# A nanobody interface with acylphosphatase

The target is an acylphosphatase from Actinomycetes, a member of a family of small enzymes that hydrolyse acyl phosphates. The modelled site covers one face of a helix, the strands beside it and nearby loops.

Target sequence, possibly one domain of the protein: MPAPCASRARARRAPPRRRAGPVAEVRAVVSGVVQGVGFRWWTARRCEQLGLSGGGENQVDGTVLVRASGDAAACEQLLADLRDGTAGRPGVVEDVVSQPLG

Starting nanobody (VHH) sequence: QVQLVESGGGLVQPGGSLRLSCAASGFTFSESEMGWFRQDPGKEREFVAALDPSGEEIAYADSVKGRFTISRDNAKNTLYLQMNNPKPEDTAVYYCARMVSIIENGFPVYQFYWGQGTQVTVSS

Modelled complex:
């Protein structure tokens, strides 16, 4: 569908992702009490804070698929935050199954 | 252009109540995921509450559950946060957010659009 227009004088666009090194990708399936609790919105905010393009998507099996791309160190940090949590992370993560960073 | 204009902030006493509003324009509000975030000076902006376009999926940060209620009026393009029994630790600038899934560099990503914020101060 159409991409949002770039000009947003009233609402501030999220800062652009900045990095110079190689682009990595995260693909992680997160299980637990993670749907209906705000986990996908927390994930999206965390990606924004780390300068990554990405977020979470609820799956029919009750998991959340996390996809993100950007700086490899930021991707590693996102995976650590998914596994270990941060203050205010909603829900309960029971497992994180991720593909190797590529 | 996306516009999000928060209002209703101010000084409130503990145990009182305050209702924040966010007037939205420049996009299809009824199809958008919306939320409230807040920021203390010197800290990162933290999640408070969010809801999907229909209002059926609603989520709250643990620190506000049972005290705050997020709601939306799609006919008026307005998002609300009812703040009951506020505590001094709820003092912050509160931001309305539109959260959009877009394709960026061929990859699905959520993008945040933020309002200007409205100050809520809970006296101690």
């Amino acid at each position: 569908m159409p991409a949002p227009c770039a000009s947003r004088a009233r609402a501030r666009r999220a800062p652009p992702r900045r990095r110079a090194g190689p682009v990595a990708e995260v693909r992680a399936v997160v299980s637990g009490v993670v749907q209906g609790v705000g986990f996908r919105w927390w994930t999206a905010r965390r990606c924004e804070q780390l300068g990554l393009s990405g977020g979470g998507e609820n799956q029919v099996d009750g998991t959340v698929l996390v996809r993100a791309s950007g700086d490899a160190a930021a991707c590693e940090q996102l995976l650590a935050d998914l596994r270990d949590g941060t203050a205010g992370r909603p829900g309960v993560v029971e497992d994180v199954v991720s593909q190797p960073l590529g | 252009q996306v516009q999000l204009v928060e209002s209703g902030g101010g000084l409130v006493q503990p145990g009182g109540s305050l209702r924040l509003s966010c007037a939205a324009s420049g996009f299809t509000f009824s199809e958008s995921e919306m939320g409230w975030f807040r920021q203390d000076p010197g800290k990162e902006r933290e999640f408070v509450a969010a809801l999907d376009p229909s209002g059926e999926e609603i989520a709250y940060a643990d620190s506000v559950k049972g005290r705050f209620t997020i709601s939306r009026d799609n006919a008026k393009n307005t998002l609300y946060l009812q703040m009951n029994n506020p505590k001094p630790e709820d003092t912050a600038v509160y931001y309305c957010a539109r959260m959009v899934s877009i394709i960026e560099n061929g990859f699905p990503v959520y993008q945040f659009y933020w309002g200007q914020g409205t100050q809520v101060t809970v006296s101690s």

All structures and effects here are computer predictions, with nothing measured in a laboratory. Residues are numbered sequentially along each chain, without an antibody numbering scheme.

The target's helix presents R40, W41, A44, R45, E48 and Q49, while its strands contribute S53 to E57 and R67 to S69. The starting binder meets the helix with its framework and all three complementarity-determining regions (CDRs), and CDR3 also reaches the strands. Each step makes one swap in the baseline, the best binder so far.

## CDR3 and the residues facing the helix

Step 1 makes I102→F in CDR3, and predicted binding is essentially unchanged. Neither side chain keeps a steady contact with the target, so the ring has no evident partner. The backbones of binder G106 and P108 gain hydrogen bonds to target R67 and G54, respectively, without a clear benefit. The baseline keeps I102.

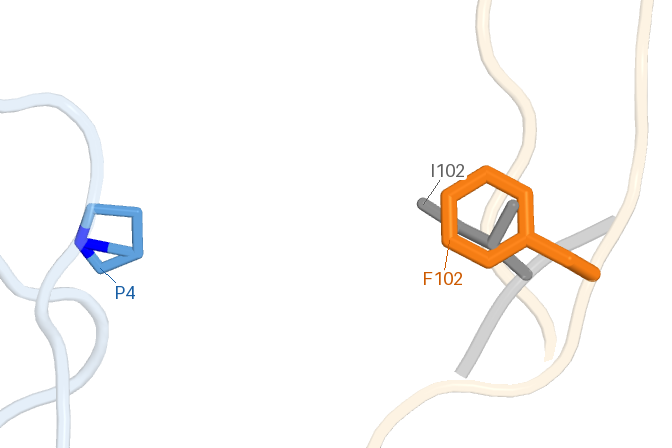
I102→F near target P4, with the old side chain in gray, the new one in orange and the target in blue. Throughout, dashed lines are the polar contacts of just the one model drawn; a bond that most other predictions lack is treated as absent in the text.

Step 2, M99→L in CDR3, is predicted to improve binding. Methionine rests against target W41, whereas leucine touches both W41 and A44. Binder F47 and W114 also gain contacts with target G38 and R45, respectively, although binder E33 loses its hydrogen bond to target W41. The branched, less flexible leucine may fit this nonpolar patch more neatly. L99 enters the baseline.

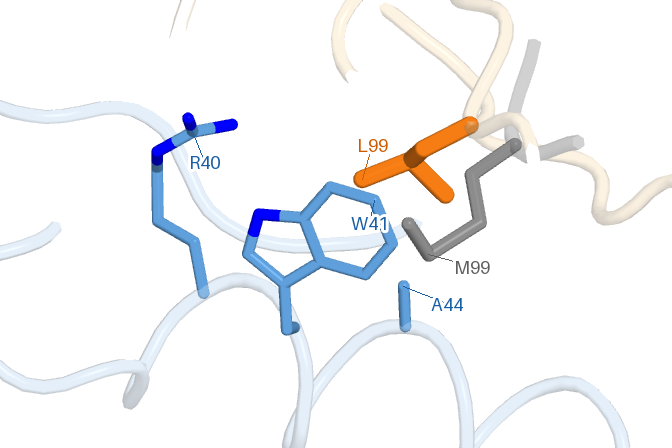
M99→L beside target R40, W41 and A44.

In step 3, the CDR3 swap G106→D is predicted to be neutral. An aspartate could in principle pair with target R67, but like the glycine it only grazes that residue, and no salt bridge forms. The swap is not carried forward.

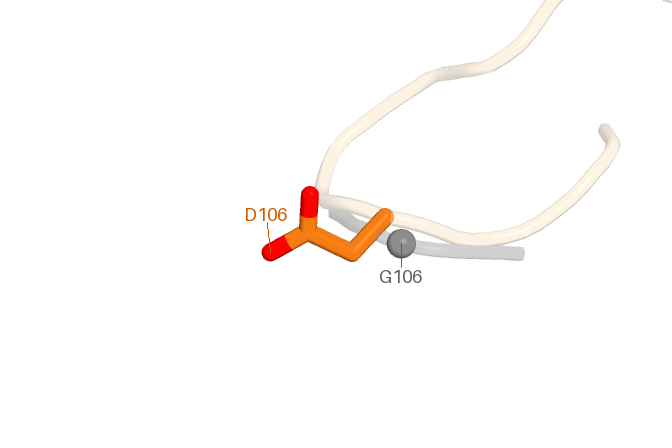
G106→D, with no target residue close enough to be drawn.

Step 4 makes E33→V in CDR1, which scores below the baseline. Glutamate both lies against target W41 and forms a salt bridge with target R40. Valine preserves only the W41 contact, and the binder shifts, drawing its F37 and F112 away from that tryptophan. New contacts from binder F47 and E57 do not compensate. The lost charge pair is a likely cause, and E33 stays.

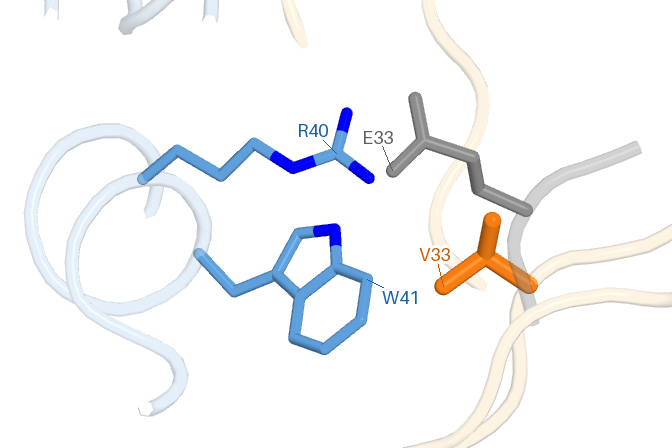
E33→V with target R40 and W41.

Step 5, F112→W in CDR3, is expected to hurt binding. Both rings lie against target W41, A44, R45 and E48, so the larger indole finds no new partner, and binder V109 loses contact with target S53. The extra bulk may disturb the way the loop sits. The baseline retains F112.

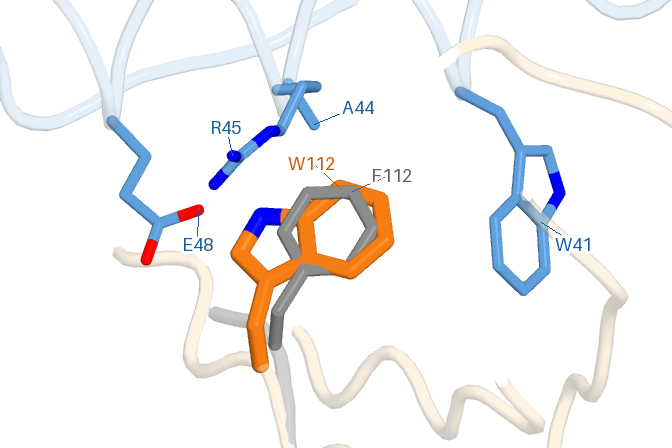
F112→W against target W41, A44, R45 and E48.

With L99→D in step 6, predicted binding is greatly reduced. Aspartate still touches target W41 but gives up leucine's contact with A44. A carboxylate is costly to remove from water, and this one gains no salt bridge in return, which probably explains the result. Binder P108 and Q111 pick up contacts with target R67 and R13, respectively, but the swap is discarded.

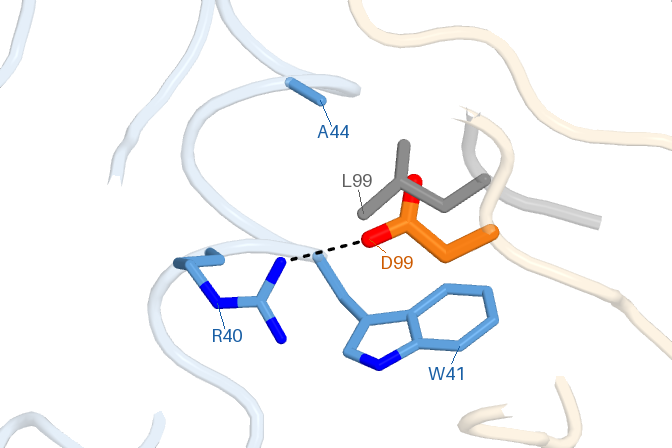
L99→D beside target R40, W41 and A44.

## CDR3 between the strands and the helix

Step 7 introduces Q111→Y, and the design scores above the baseline. Neither glutamine nor tyrosine makes a lasting contact with the target, and the contact gained lies elsewhere, between binder F47 and target P90. An indirect effect on loop shape is possible, but the contacts do not establish a cause. The baseline now carries M99→L/Q111→Y.

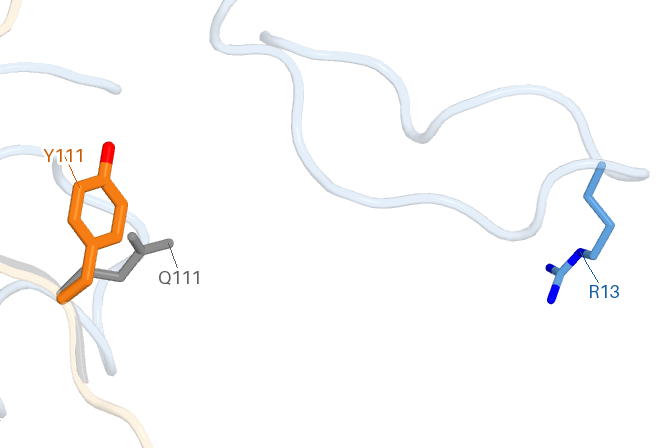
Q111→Y near target R13.

Step 8, Y110→F, is predicted to be strongly deleterious. The tyrosine lies against target A44 and G55, pairs its backbone with that of G54, and hydrogen-bonds to the backbone of G56. Phenylalanine, which lacks only the hydroxyl, merely rests on target G54 and G55. The binder shifts, and its F112 leaves target E48, while its E44 gains a salt bridge with target R45. The hydroxyl appears to help position CDR3 along the strand, and Y110 is kept.

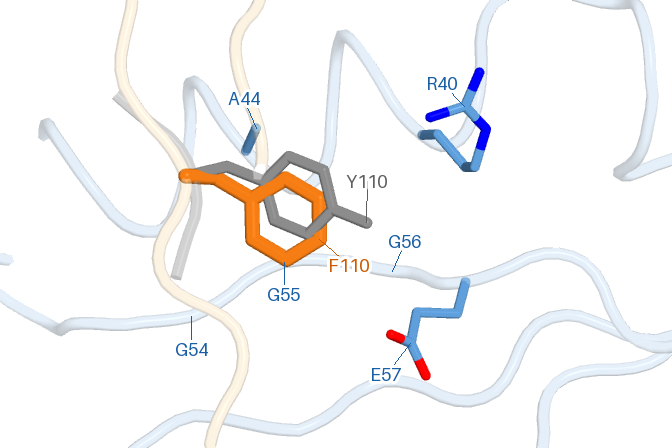
Y110→F among target R40, A44 and G54 to E57.

In step 9, F107→Y scores far below the baseline. The ring keeps its contacts with target R67 and A68, and adds both packing and a hydrogen bond with target E25. Binder F112, however, loses target E48. These changes do not readily explain so large a drop, but they show that an added hydrogen bond need not improve a design. F107 remains.

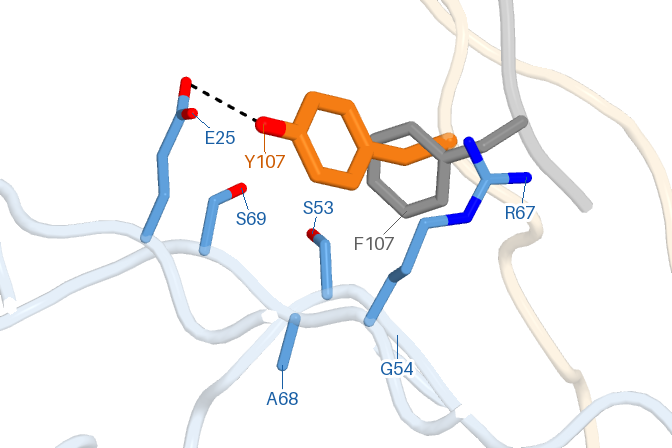
F107→Y with target E25, S53, G54 and R67 to S69.

Step 10 makes F112→N, which is predicted to impair binding severely. Phenylalanine covers target W41, A44, R45 and E48, whereas the small, polar asparagine only brushes these residues and target S7. Binder F37 also loses target R45, and binder Y110 trades target A44 for G56. A new salt bridge from binder E44 to target R45 seems a poor substitute for broad packing on the helix. The baseline stands.

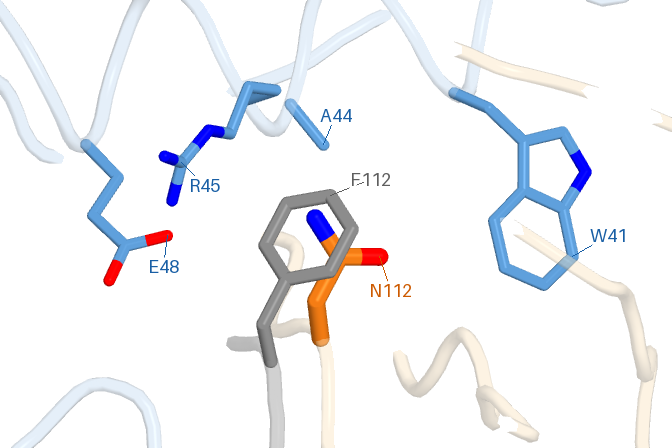
F112→N facing target W41, A44, R45 and E48.

## Side chains around target W41

In step 11, L99→V sharply reduces predicted binding. Both residues touch target W41, which is leucine's only partner in the current baseline. With valine, however, the binder moves and its Y110 loses the backbone hydrogen bond to target G54. Valine is shorter and branches closer to the backbone, so it may reach W41 only at the expense of the strand pairing. L99 stays.

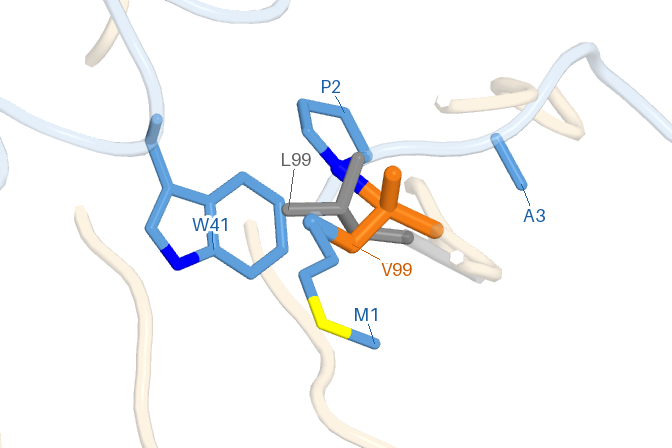
L99→V with target M1, P2, A3 and W41, the old binder superimposed on the new pose.

Step 12, G35→L in CDR1, is expected to hurt binding considerably. Glycine scarcely reaches target W41, while leucine presses against it. The binder is displaced, its F37 losing target W41 and its F47 losing target G38, although binder E57 gains contacts that include a salt bridge with target R40. The space beside G35 may be room that the tryptophan needs, and the glycine is retained.

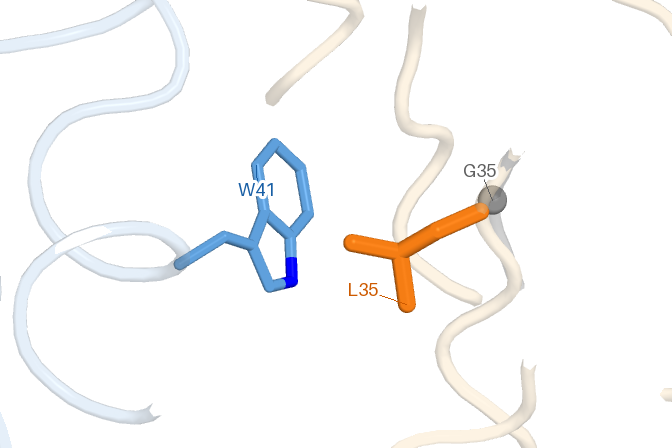
G35→L beside target W41, with the old binder laid over the new pose.

Step 13 makes Y110→M, and predicted binding falls steeply. Methionine settles against target W41 and A44 on the helix, abandoning tyrosine's hydrogen bonds to the strand. In the altered pose, binder F37 and F47 lose target R45 and P90, respectively, while other contacts form. Together with step 8, this suggests that hydrophobic bulk alone cannot replace a ring bearing a hydroxyl. The swap is dropped.

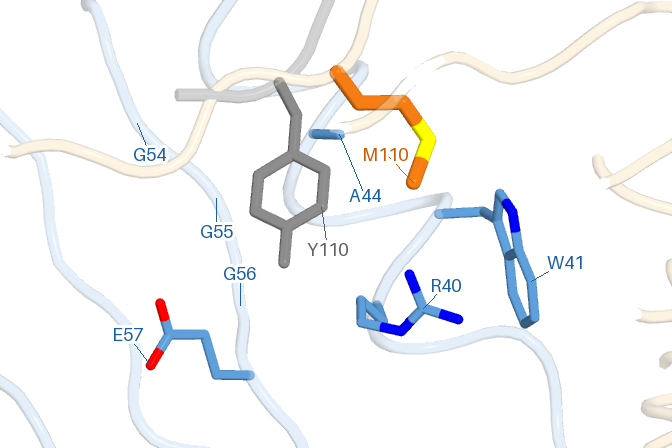
Y110→M among target R40, W41, A44 and G54 to E57.

L99→F, in step 14, scores far below the baseline. Phenylalanine touches target W41 as leucine does, but the binder repositions and its F37 and F112 both lose that residue. Binder E33 and E57 gain contacts with W41 without making up the difference. The larger ring probably crowds out other side chains that share the tryptophan, and leucine is kept.

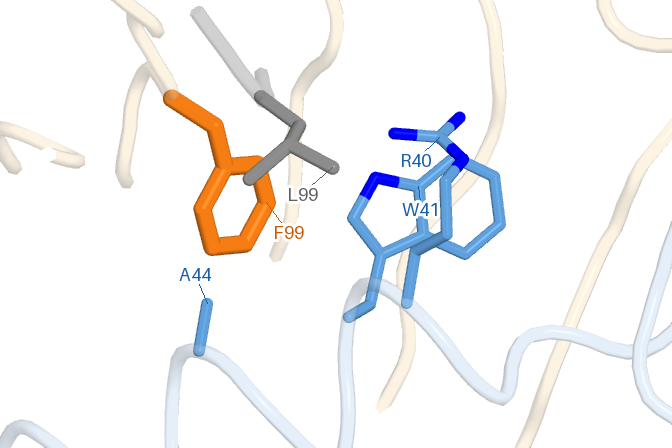
L99→F next to target R40, W41 and A44.

## CDR2 and CDR3 across the site

In step 15, A59→I in CDR2 is predicted to be beneficial. Both side chains contact target G36 and V37, in the loop before the helix, and the larger isoleucine plausibly covers this uncharged surface more fully. The pose adjusts, bringing binder R45 against target R45 despite their like charges. Binder Y110 loses its hydrogen bond to target G56, so that particular bond is dispensable, although it has one to target E57 in the resulting model. I59 joins the baseline.

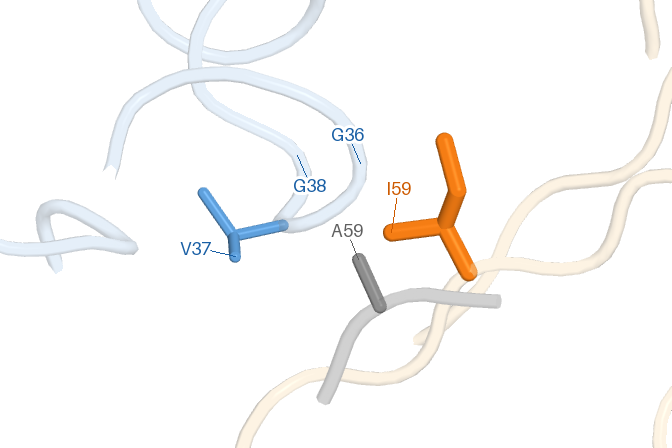
A59→I against target G36, V37 and G38.

Step 16, L99→R, is predicted to impair binding greatly. Arginine keeps the contact with target W41 but places a positive charge near target R40. The binder shifts, breaking the salt bridge from its E33 to R40 and the hydrogen bond from its Y110 to target E57. Charge repulsion is a likely contributor, and with step 6 this suggests that neither charge suits the position. The baseline keeps L99.

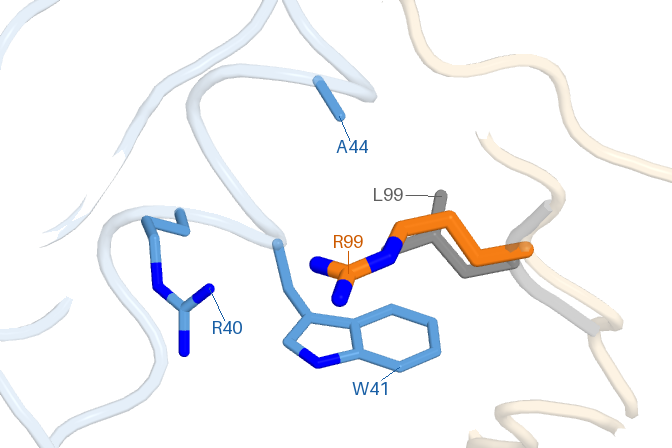
L99→R beside target R40, W41 and A44.

With F107→L in step 17, predicted binding is much reduced. Leucine touches target S53 and S69 as well as phenylalanine's partners, R67 and A68. Yet binder V109 loses target G54, binder Y110 loses its hydrogen bond to target E57, and binder F47 leaves target P90. Since tyrosine also fares poorly here, a plain phenyl ring may best support the surrounding loop. F107 is retained.

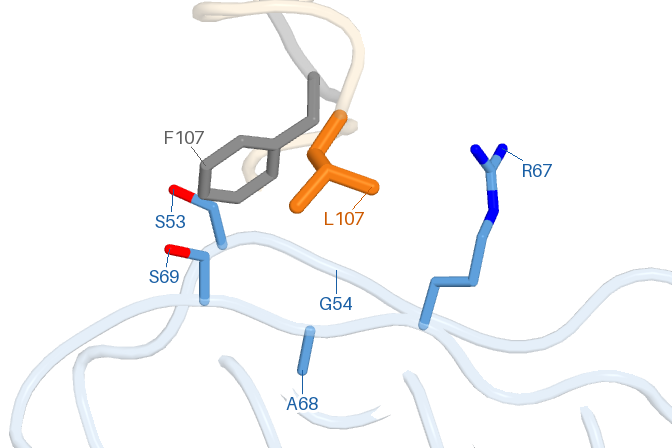
F107→L with target S53, G54 and R67 to S69, the old binder superimposed on the new pose.

Step 18 makes Y113→W in CDR3, a swap predicted to be highly deleterious. Tyrosine only skims target A11, whereas tryptophan lies against target S7 in the same N-terminal stretch. Meanwhile, binder R45 and F47 lose their packing on target R45 and P90, respectively. The peripheral contact may come at the framework's expense, though the size of the effect is hard to explain. Y113 stays.

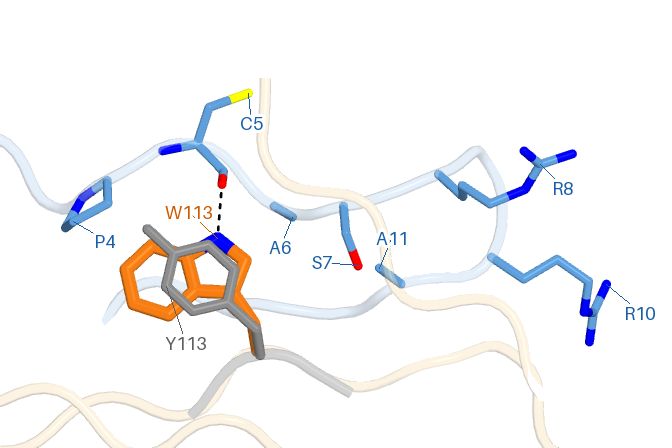
Y113→W near the target's N-terminal residues, including S7 and A11.

In step 19, F112→R scores far below the baseline. The variant yields no reliable model of the complex, so its contacts cannot be described. Arginine removes the ring that covers target W41, A44, R45 and E48. Although it might pair with E48, it would also bring positive charge near target R45, and both lost packing and repulsion could contribute. The swap is not adopted.

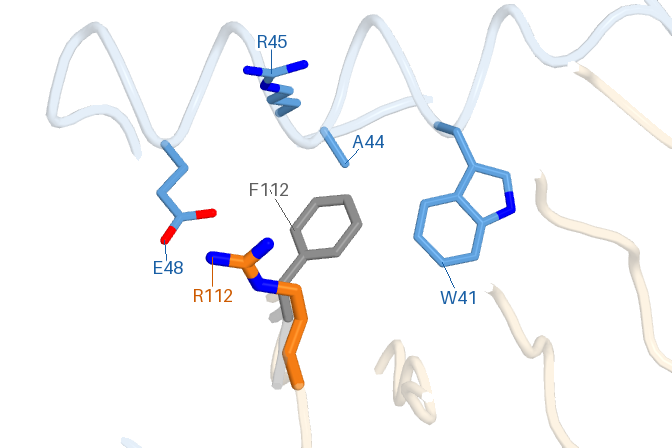
F112→R with target W41, A44, R45 and E48.

## The interface as a whole

The best design carries A59→I/M99→L/Q111→Y. It scores far above the starting nanobody, and its interface is predicted with confidence.

Final sequence: QVQLVESGGGLVQPGGSLRLSCAASGFTFSESEMGWFRQDPGKEREFVAALDPSGEEIIYADSVKGRFTISRDNAKNTLYLQMNNPKPEDTAVYYCARLVSIIENGFPVYYFYWGQGTQVTVSS

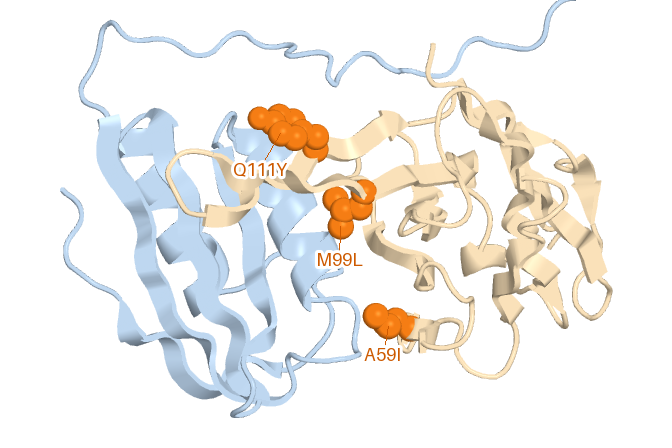
The final complex, with the target in pale blue, the binder in pale orange and the side chains that differ from the start as orange spheres.

The predictions favor a binder that surrounds target W41 with closely fitted, mostly nonpolar side chains, here F37, F47, A50, L99 and F112. Leucine is preferred at binder position 99 over methionine, valine, phenylalanine and either charge. Position 112 does best with phenylalanine, and position 35 does better with glycine than with leucine. At the edge of this patch, the models favor binder E33 to pair with target R40, and the larger hydrophobic I59 over target G36 and V37.

Along the target's strands, the favored binder has an unsubstituted ring at F107 and a tyrosine at 110, which offers hydrogen bonds through both backbone and hydroxyl. Tyrosine is also preferred at binder position 111, for reasons the contacts leave open. The changes to avoid are added bulk at 35, 99, 112 or 113, charge at 99 or 112, and loss of the acid at 33, the rings at 107 and 112, or the hydroxyl at 110. Against this target, a new local contact is seldom predicted to help if it unsettles the binder's fit to the helix and strands together.